Binder edits against a Chloroflexota glycoside hydrolase family 3 protein

The binder covered a largely hydrophobic surface made of a short strand, the loop after it and the neighbouring helices, with several charged side chains along the rim. This surface belonged to the target, a glycoside hydrolase family 3 N-terminal domain-containing protein from Chloroflexota. The binder was a 66-residue minibinder with five strands.

Target sequence: MPARLAVEWQGVWHPQTFPRPGRCCYRPSYIDWAPYRTLIQQGNVHAVMVTHDILHAVDGSTPSSLSYKVVTGILRNQLGFQGVILTDSLTMEGITAFYSESQAAALAVEAGCDLLMGASTPRDVASMIEGIKLAMNSGAISTQRIDDSVRRILMMKYELGLLTIPTN

Starting binder: GTREYELGDDITVTVTLDDGDIAFVEDTFTTDDQKYVWVDAIFLDDDGNFFLLAFLTESDDFDFFN

Predicted starting complex, target first:
Amino acid sequence: MPARLAVEWQGVWHPQTFPRPGRCCYRPSYIDWAPYRTLIQQGNVHAVMVTHDILHAVDGSTPSSLSYKVVTGILRNQLGFQGVILTDSLTMEGITAFYSESQAAALAVEAGCDLLMGASTPRDVASMIEGIKLAMNSGAISTQRIDDSVRRILMMKYELGLLTIPTN
Amino acid sequence: GTREYELGDDITVTVTLDDGDIAFVEDTFTTDDQKYVWVDAIFLDDDGNFFLLAFLTESDDFDFFN
């Protein structure tokens, strides 16, 4: 499958999706993970985007992209996804109405996301890095956790042809 | 500083940070008629540990170098 950046989890992917789940949403009591488990087990998914939907039955009022229970608990551990997990844009109102840019970045990484969307200037990136550094200093994010994300990011860049691997 | 990451099958990616606290590596690519900008930020934390964080945005929203 060429360069499909991500399959949108829990909703319709807006640049496009493959495969094409229907709008999955905002179900307050139960979410059927079976279609996602099947896709992951087939090995056809390189990246998953986690939306900002709030799954009240899983993690109160926390957006899914910032929820350890959703990202690490369900997607990584229960469903066994080993590829890149990315956020939807952290500049969307569902995030910015409640979190500073630095807080959102730190919480997304704490939750288990590898790739952060929405930074559009060096200042945005610097703000997000400062939030992540604070969480590393407090012990909320370990060095190992970051290294795990880096390996996934580099593998995805390699598969997309974005790395030049110097061999001879 | 320099950090090596093993990706398997004799593939190793070396990431190097020259002088300064942070460096950026930018790539662009197109999929399904949408252009994306991928930015790796490479930095040292306060204890000197080496890190890479990755950021992605759609090109219409990205003004990183302009």
């Amino acid at each position: 499958m060429p360069a499909r950046l991500a399959v949108e989890w829990q909703g319709v992917w807006h640049p496009q999706t493959f495969p094409r789940p229907g709008r999955c949403c905002y179900r307050p009591s139960y979410i059927d993970w079976a279609p996602y488990r099947t896709l992951i087990q087939q090995g056809n998914v390189h990246a998953v985007m986690v939306t900002h939907d709030i799954l009240h039955a899983v993690d109160g009022s926390t957006p899914s992209s910032l929820s350890y229970k959703v990202v690490t608990g369900i997607l990584r551990n229960q469903l066994g996804f080993q590829g890149v997990i990315l956020t939807d844009s952290l500049t969307m109102e569902g995030i910015t109405a409640f979190y500073s840019e630095s807080q959102a970045a730190a919480l997304a990484v704490e939750a288990g996301c590898d790739l952060l969307m929405g930074a559009s200037t060096p200042r945005d990136v610097a703000s997000m890095i400062e939030g992540i550094k604070l969480a590393m200093n407090s012990g909320a994010i370990s060095t190992q956790r970051i290294d795990d994300s880096v390996r996934r990011i580099l593998m995805m860049k390699y598969e997309l042809g974005l790395l030049t691997i110097p061999t001879n | 500083g320099t950090r090596e990451y093993e990706l398997g099958d004799d593939i190793t990616v070396t990431v190097t940070l020259d002088d300064g606290d942070i460096a950026f590596v930018e790539d662009t690519f197109t999929t399904d008629d949408q252009k994306y900008v991928w930015v790796d930020a490479i930095f040292l934390d306060d204890d000197g540990n080496f890190f890479l964080l990755a950021f992605l945005t759609e090109s219409d929203d990205f003004d990183f170098f302009n």

All structures and outcomes described here were computed predictions, and none was measured experimentally. Each variant was compared with its parent, the best design up to that point. Unless marked otherwise, residues numbered up to 66 are the binder's, and higher numbers are the target's.

1. E6R changed a first-strand glutamate that grazed target Arg151, and D27Q changed a third-strand aspartate that formed a salt bridge with Lys157 and rested on Leu162. The pair was predicted to strengthen binding greatly, and this variant became the parent. Arg6 still only grazed Arg151, whereas Gln27 hydrogen-bonded to both Lys157 and the Leu162 backbone. Glutamine's longer side chain, able to donate and accept hydrogen bonds, may have suited this site, although neither edit was tested alone.

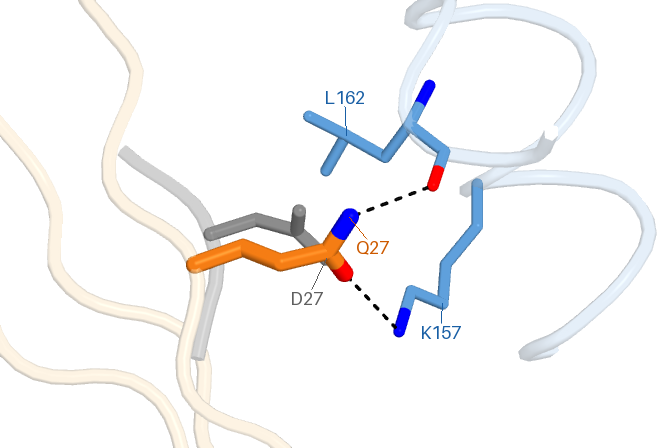
D27Q beside target Lys157 and Leu162, with the old side chain gray, the new one orange and target residues blue. In every panel, a dashed line is a polar contact in that particular model; the description keeps to bonds found in a majority of the models.

2. Y5I, F29D, D40E and F51M touched four strands. Tyr5 had lain against Val150 and Leu154, Phe29 against Leu160 and Leu162, and Phe51 against Met136, Thr143 and Ile146, while Asp40 paired with Lys157. A large loss of affinity was expected, and the parent stayed. The binder could not be placed reliably. Removing three rings and putting a charge beside two leucines plausibly cost hydrophobic contact.

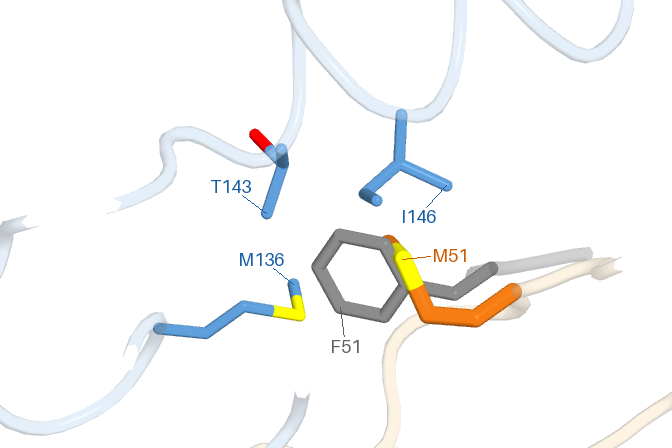
F51M with target Met136, Thr143 and Ile146.

3. This variant combined F24Y, W38N, F62N and F65Y. Trp38, on the fourth strand, had spanned Leu115, Ile153, Met156, Lys157 and Leu162, and loop residue Phe62 had covered Ala119 and Ser120. Phe24 had brushed Val125 and Ile129, and Phe65 had brushed Pro122. Predicted binding weakened sharply, so the edits were dropped. The binder moved, with Tyr24 settling on Val125 and Tyr65 on Pro122, but Asn62 lost steady contact and Asn38 made just a hydrogen bond to Lys157. A small amide probably could not replace tryptophan's broad nonpolar face.

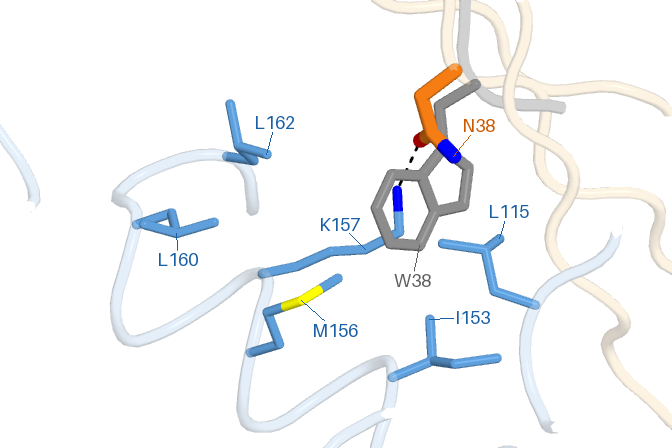
W38N among target Leu115, Ile153, Met156, Lys157, Leu160 and Leu162.

4. F24L replaced the third-strand ring lightly touching Val125 and Ile129, and D60E lengthened a loop residue with no stable partner. They were expected to reduce affinity and were not kept. The binder shifted, Leu24 skimmed Val125, and Glu60 remained free. These small differences did not clearly explain the loss.

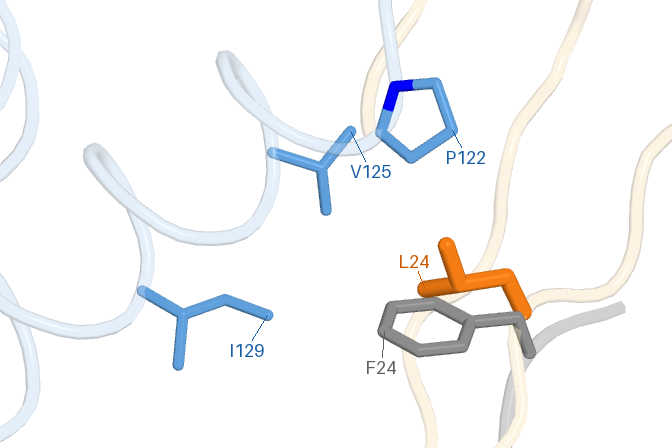
F24L near target Pro122, Val125 and Ile129.

5. Q27D reverted the glutamine bonded to Lys157 and Leu162, while L44E altered a fourth-strand residue without lasting target contact. The variant was predicted to weaken binding substantially and was set aside. In a shifted pose, Asp27 regained its salt bridge but missed Leu162, and the Glu44 backbone bonded to Lys133. This fitted a preference for glutamine at position 27, though the added charge at 44 may also have mattered.

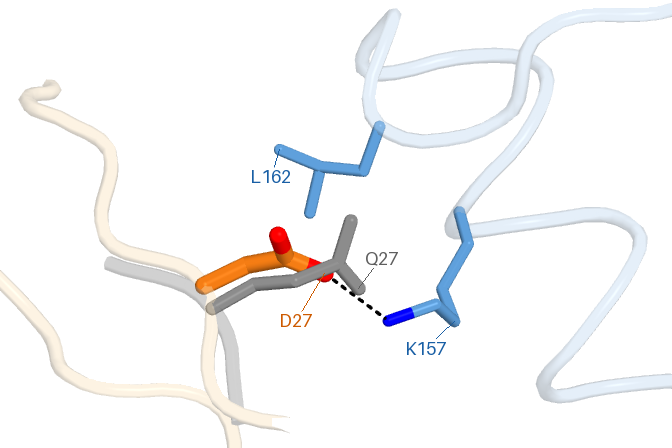
Q27D beside target Lys157 and Leu162.

6. G1M, I22L, E26Y and S59L came next. Of the old residues, only third-strand Ile22 had reached the target, faintly, at Ile129. The set was expected to enhance affinity and gave the new parent. As the binder repositioned, Leu22 met Ala126, Tyr26 grazed Pro122, Phe24 gained Pro122 and Ala126, and Phe43 gained Ile129. Closer packing along this helix was a likely reason, with no single edit isolated.

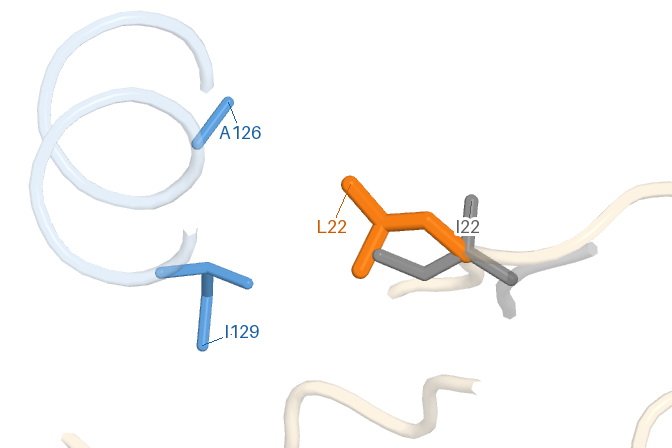
I22L with target Ala126 and Ile129.

7. L22N replaced the leucine on Ala126, and Y36N replaced a fourth-strand tyrosine lacking steady contact. Expected affinity fell steeply, leaving the parent in place. No dependable binding arrangement emerged. Asparagine may have suited the nonpolar patch poorly or destabilized the binder's strands.

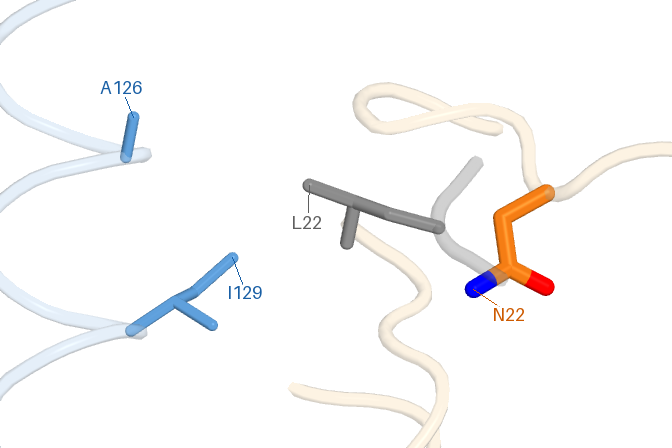
L22N with target Ala126 and Ile129.

8. T12S altered an unengaged second-strand threonine, and F29W enlarged the third-strand ring lying on Leu160 and Leu162. Together they were predicted to weaken binding greatly and were discarded. Ser12 brushed Ile165, and Trp29 kept only Leu162. The bulkier ring perhaps caused the accompanying shift, which took Phe24 off Pro122, Val125 and Ala126.

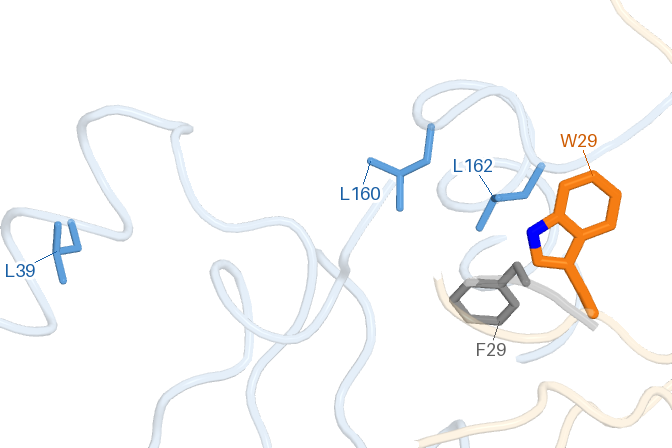
F29W near target Leu39, Leu160 and Leu162.

9. Q27R changed the partner of Lys157 and Leu162, and L53F changed a fifth-strand leucine nestled among Ile129, Ile132 and Ile146. The edits were expected to reduce affinity severely, so the parent stood. Phe53 reached Val109 and Leu116 but left Ile129, the binder moved, and Arg27 found no stable partner. Repulsion from Lys157 or crowding by the new ring could have contributed.

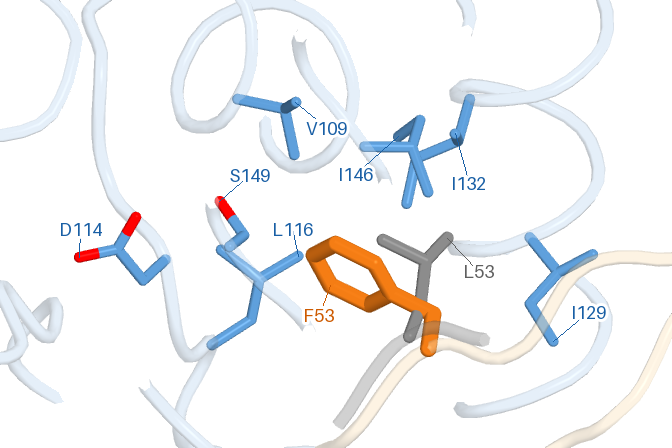
L53F among target residues including Val109, Leu116, Ile129, Ile132 and Ile146.

10. L7D replaced a loop leucine resting on Arg151, Leu154 and Met155, and Y36I replaced the unengaged tyrosine. Binding was predicted to be far weaker, and neither edit was retained. The variant had no trustworthy pose. A carboxylate probably suited Leu154 and Met155 poorly, although Tyr36 may have supported the fold, since both variants that replaced it lacked a reliable pose.

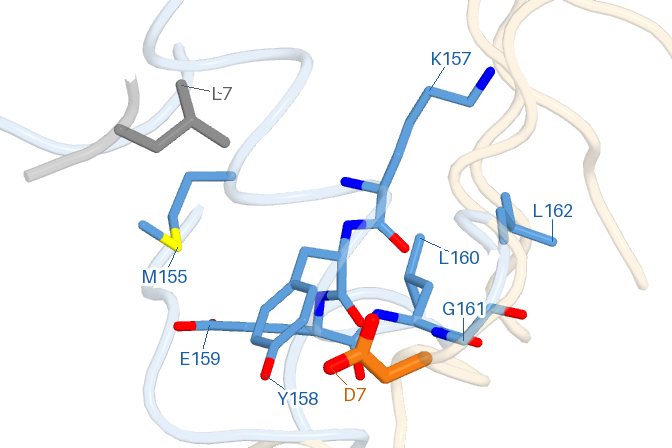
L7D, with the variant laid onto the parent's pose, near target residues including Met155, Tyr158 and Glu159.

11. R3A removed a first-strand arginine that paired with Asp147 but sat near the like-charged Arg151. D61L changed a loop aspartate grazing Ser120. This variant was expected to reduce affinity greatly and was dropped. Ala3 made no lasting contact, while Leu61 still grazed Ser120. The lost salt bridge seemed to outweigh any relief from repulsion.

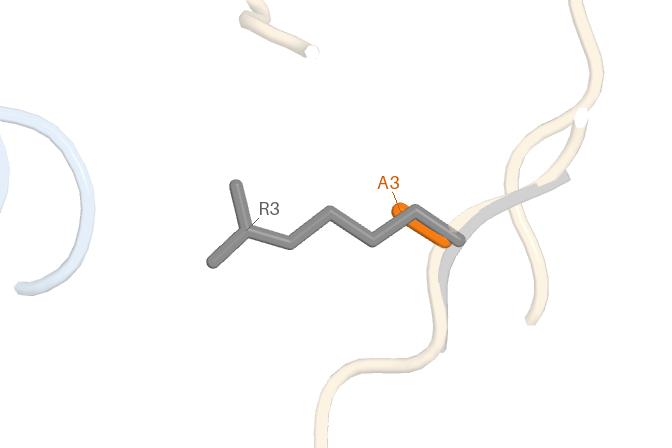
R3A, with the parent laid onto the variant's pose and no target residue close enough to draw.

12. Y5T and F62I replaced two rings, Tyr5 on Val150 and Leu154, and Phe62 along Ala119 to Pro122. Much weaker binding was predicted, and the parent remained. Thr5 disengaged, and Ile62 held only Ser120. Arg3 also lost its salt bridge and Leu7 some of its packing, suggesting that Tyr5 helped seat this edge of the binder.

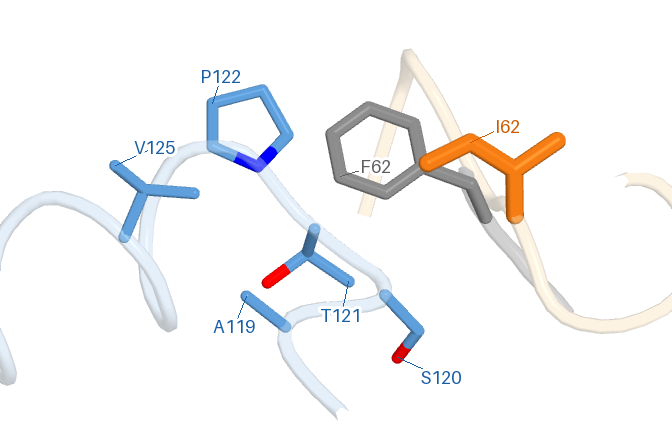
F62I beside target Ala119, Ser120, Thr121, Pro122 and Val125.

13. L7W enlarged the leucine on Arg151, Leu154 and Met155, and V13F enlarged a second-strand valine on Leu154. The pair was predicted to weaken binding sharply and was not carried forward. Neither ring held steady contact in the shifted pose, and Arg3 and Tyr5 lost their partners. There was probably too little room around Leu154 for both rings.

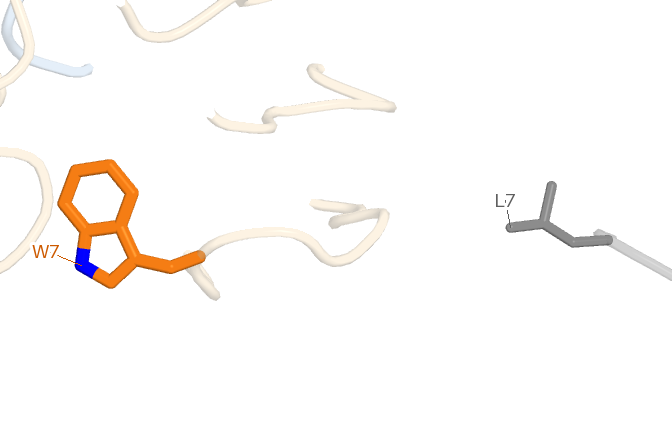
L7W, with the parent laid onto the variant's pose and no target residue near enough to show.

14. T31I and F50V changed third- and fifth-strand residues, neither in regular contact with the target. They were expected to enhance affinity, and the variant became the parent. Ile31 lightly touched Leu160 and Val50 stayed free, while Tyr5 gained a hydrogen bond to Asp147 and packing against Asp147 and Arg151. The edited residues' own contacts explained little, so the benefit may have been indirect.

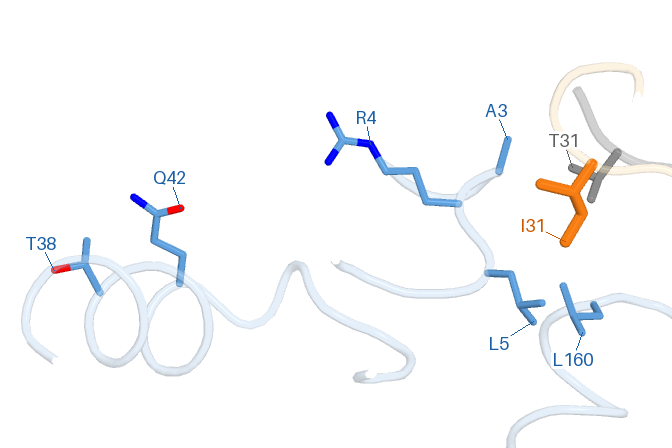
T31I near target Ala3, Arg4, Leu5, Thr38, Gln42 and Leu160.

15. T57S trimmed a fifth-strand threonine on Gly118, and F62A removed the ring along Ala119 to Pro122. Predicted binding weakened, so the parent was kept. Ser57 bonded to the Ala119 backbone, and Ala62 scarcely reached Ser120. Phe64 moved onto the target loop but apparently did not fully compensate.

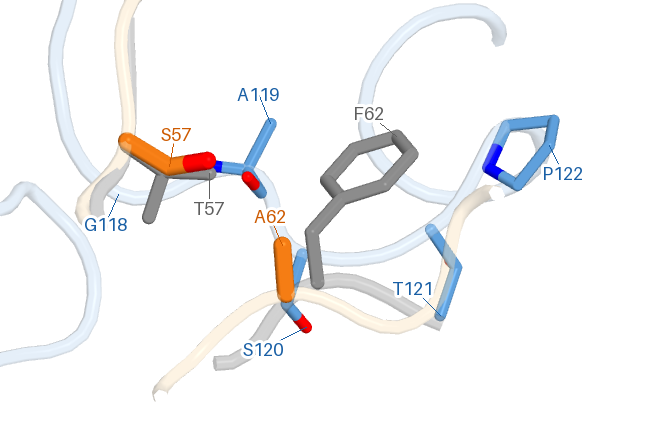
F62A and T57S along target Gly118 to Pro122.

16. W38Y, D45E, A54G and L56A altered the fourth and fifth strands. Trp38 had filled its broad site, Asp45 had grazed Met136, Ala54 had touched Ile153, and Leu56 had covered Leu115 and Met117. The combination was expected to reduce affinity substantially and was rejected. The binder shifted and Glu45 met Met136, but Tyr38 retained only Leu115. Gly54 and Ala56 kept their backbone hydrogen bonds without the packing, suggesting that strand pairing needed side-chain support.

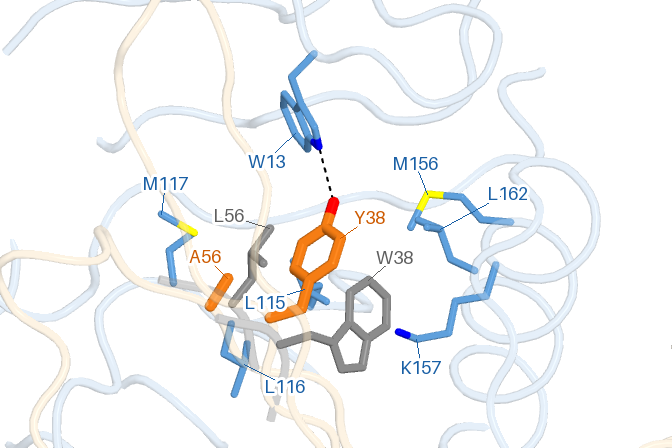
L56A and W38Y near target residues including Leu115, Met117, Met156 and Lys157.

17. F51W enlarged the ring on Met136, Thr143 and Ile146, and L56Y replaced the leucine on Leu115 and Met117. The variant was predicted to weaken binding and was not adopted. Trp51 kept the same partners, while Tyr56 added packing on Leu86 and Leu116 and bonded to the backbone of Thr87. Leu22, Phe24 and Phe29 lost contacts, however, so the extra bulk may have loosened the fit elsewhere.

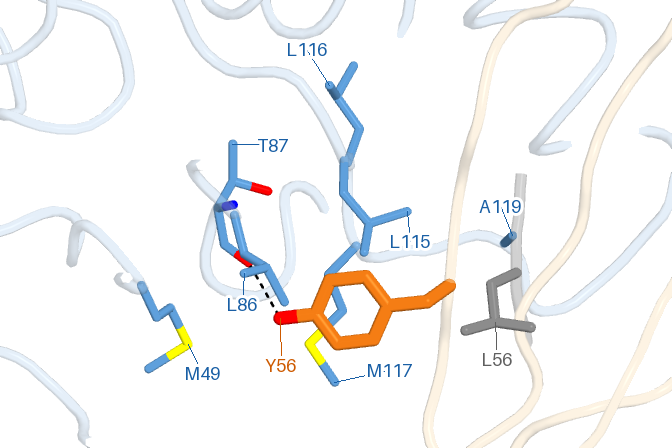
L56Y among target residues including Leu86, Thr87, Leu115, Leu116 and Met117.

The best design was variant 14, which carried G1M, E6R, I22L, E26Y, D27Q, T31I, F50V and S59L. It was predicted to bind far more strongly than the start, with a confidently modelled interface.

Final binder: MTREYRLGDDITVTVTLDDGDLAFVYQTFTIDDQKYVWVDAIFLDDDGNVFLLAFLTELDDFDFFN

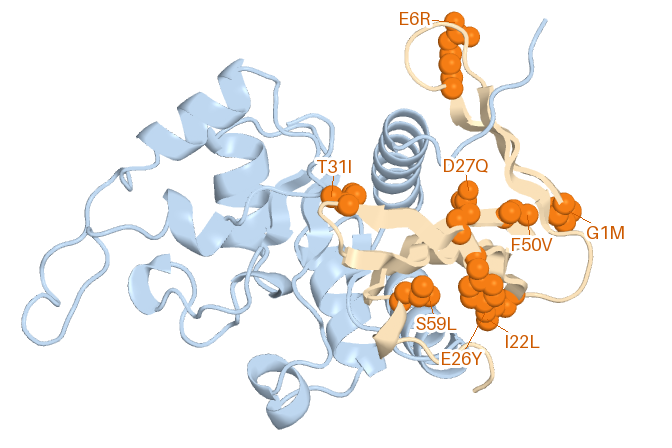
The final complex, with the target pale blue, the binder pale orange and side chains that differ from the start as orange spheres.

The predictions favored a binder whose Ala54 and Leu56 backbones paired with target Leu116 and Gly118, surrounded by closely fitted hydrophobic side chains. These were aromatic at Tyr5, Phe24, Phe29, Trp38, Phe51 and Phe62, and aliphatic at Leu7, Val13, Leu22, Leu53 and Leu56. At the rim, they favored Arg3 opposite target Asp147, and a neutral Gln27 bridging target Lys157 and Leu162. Because edits always came in groups, each preference remained an inference. The predictions argued against shrinking the aromatic anchors, putting small polar or charged groups on hydrophobic patches, charging position 27, and enlarging side chains that already fitted.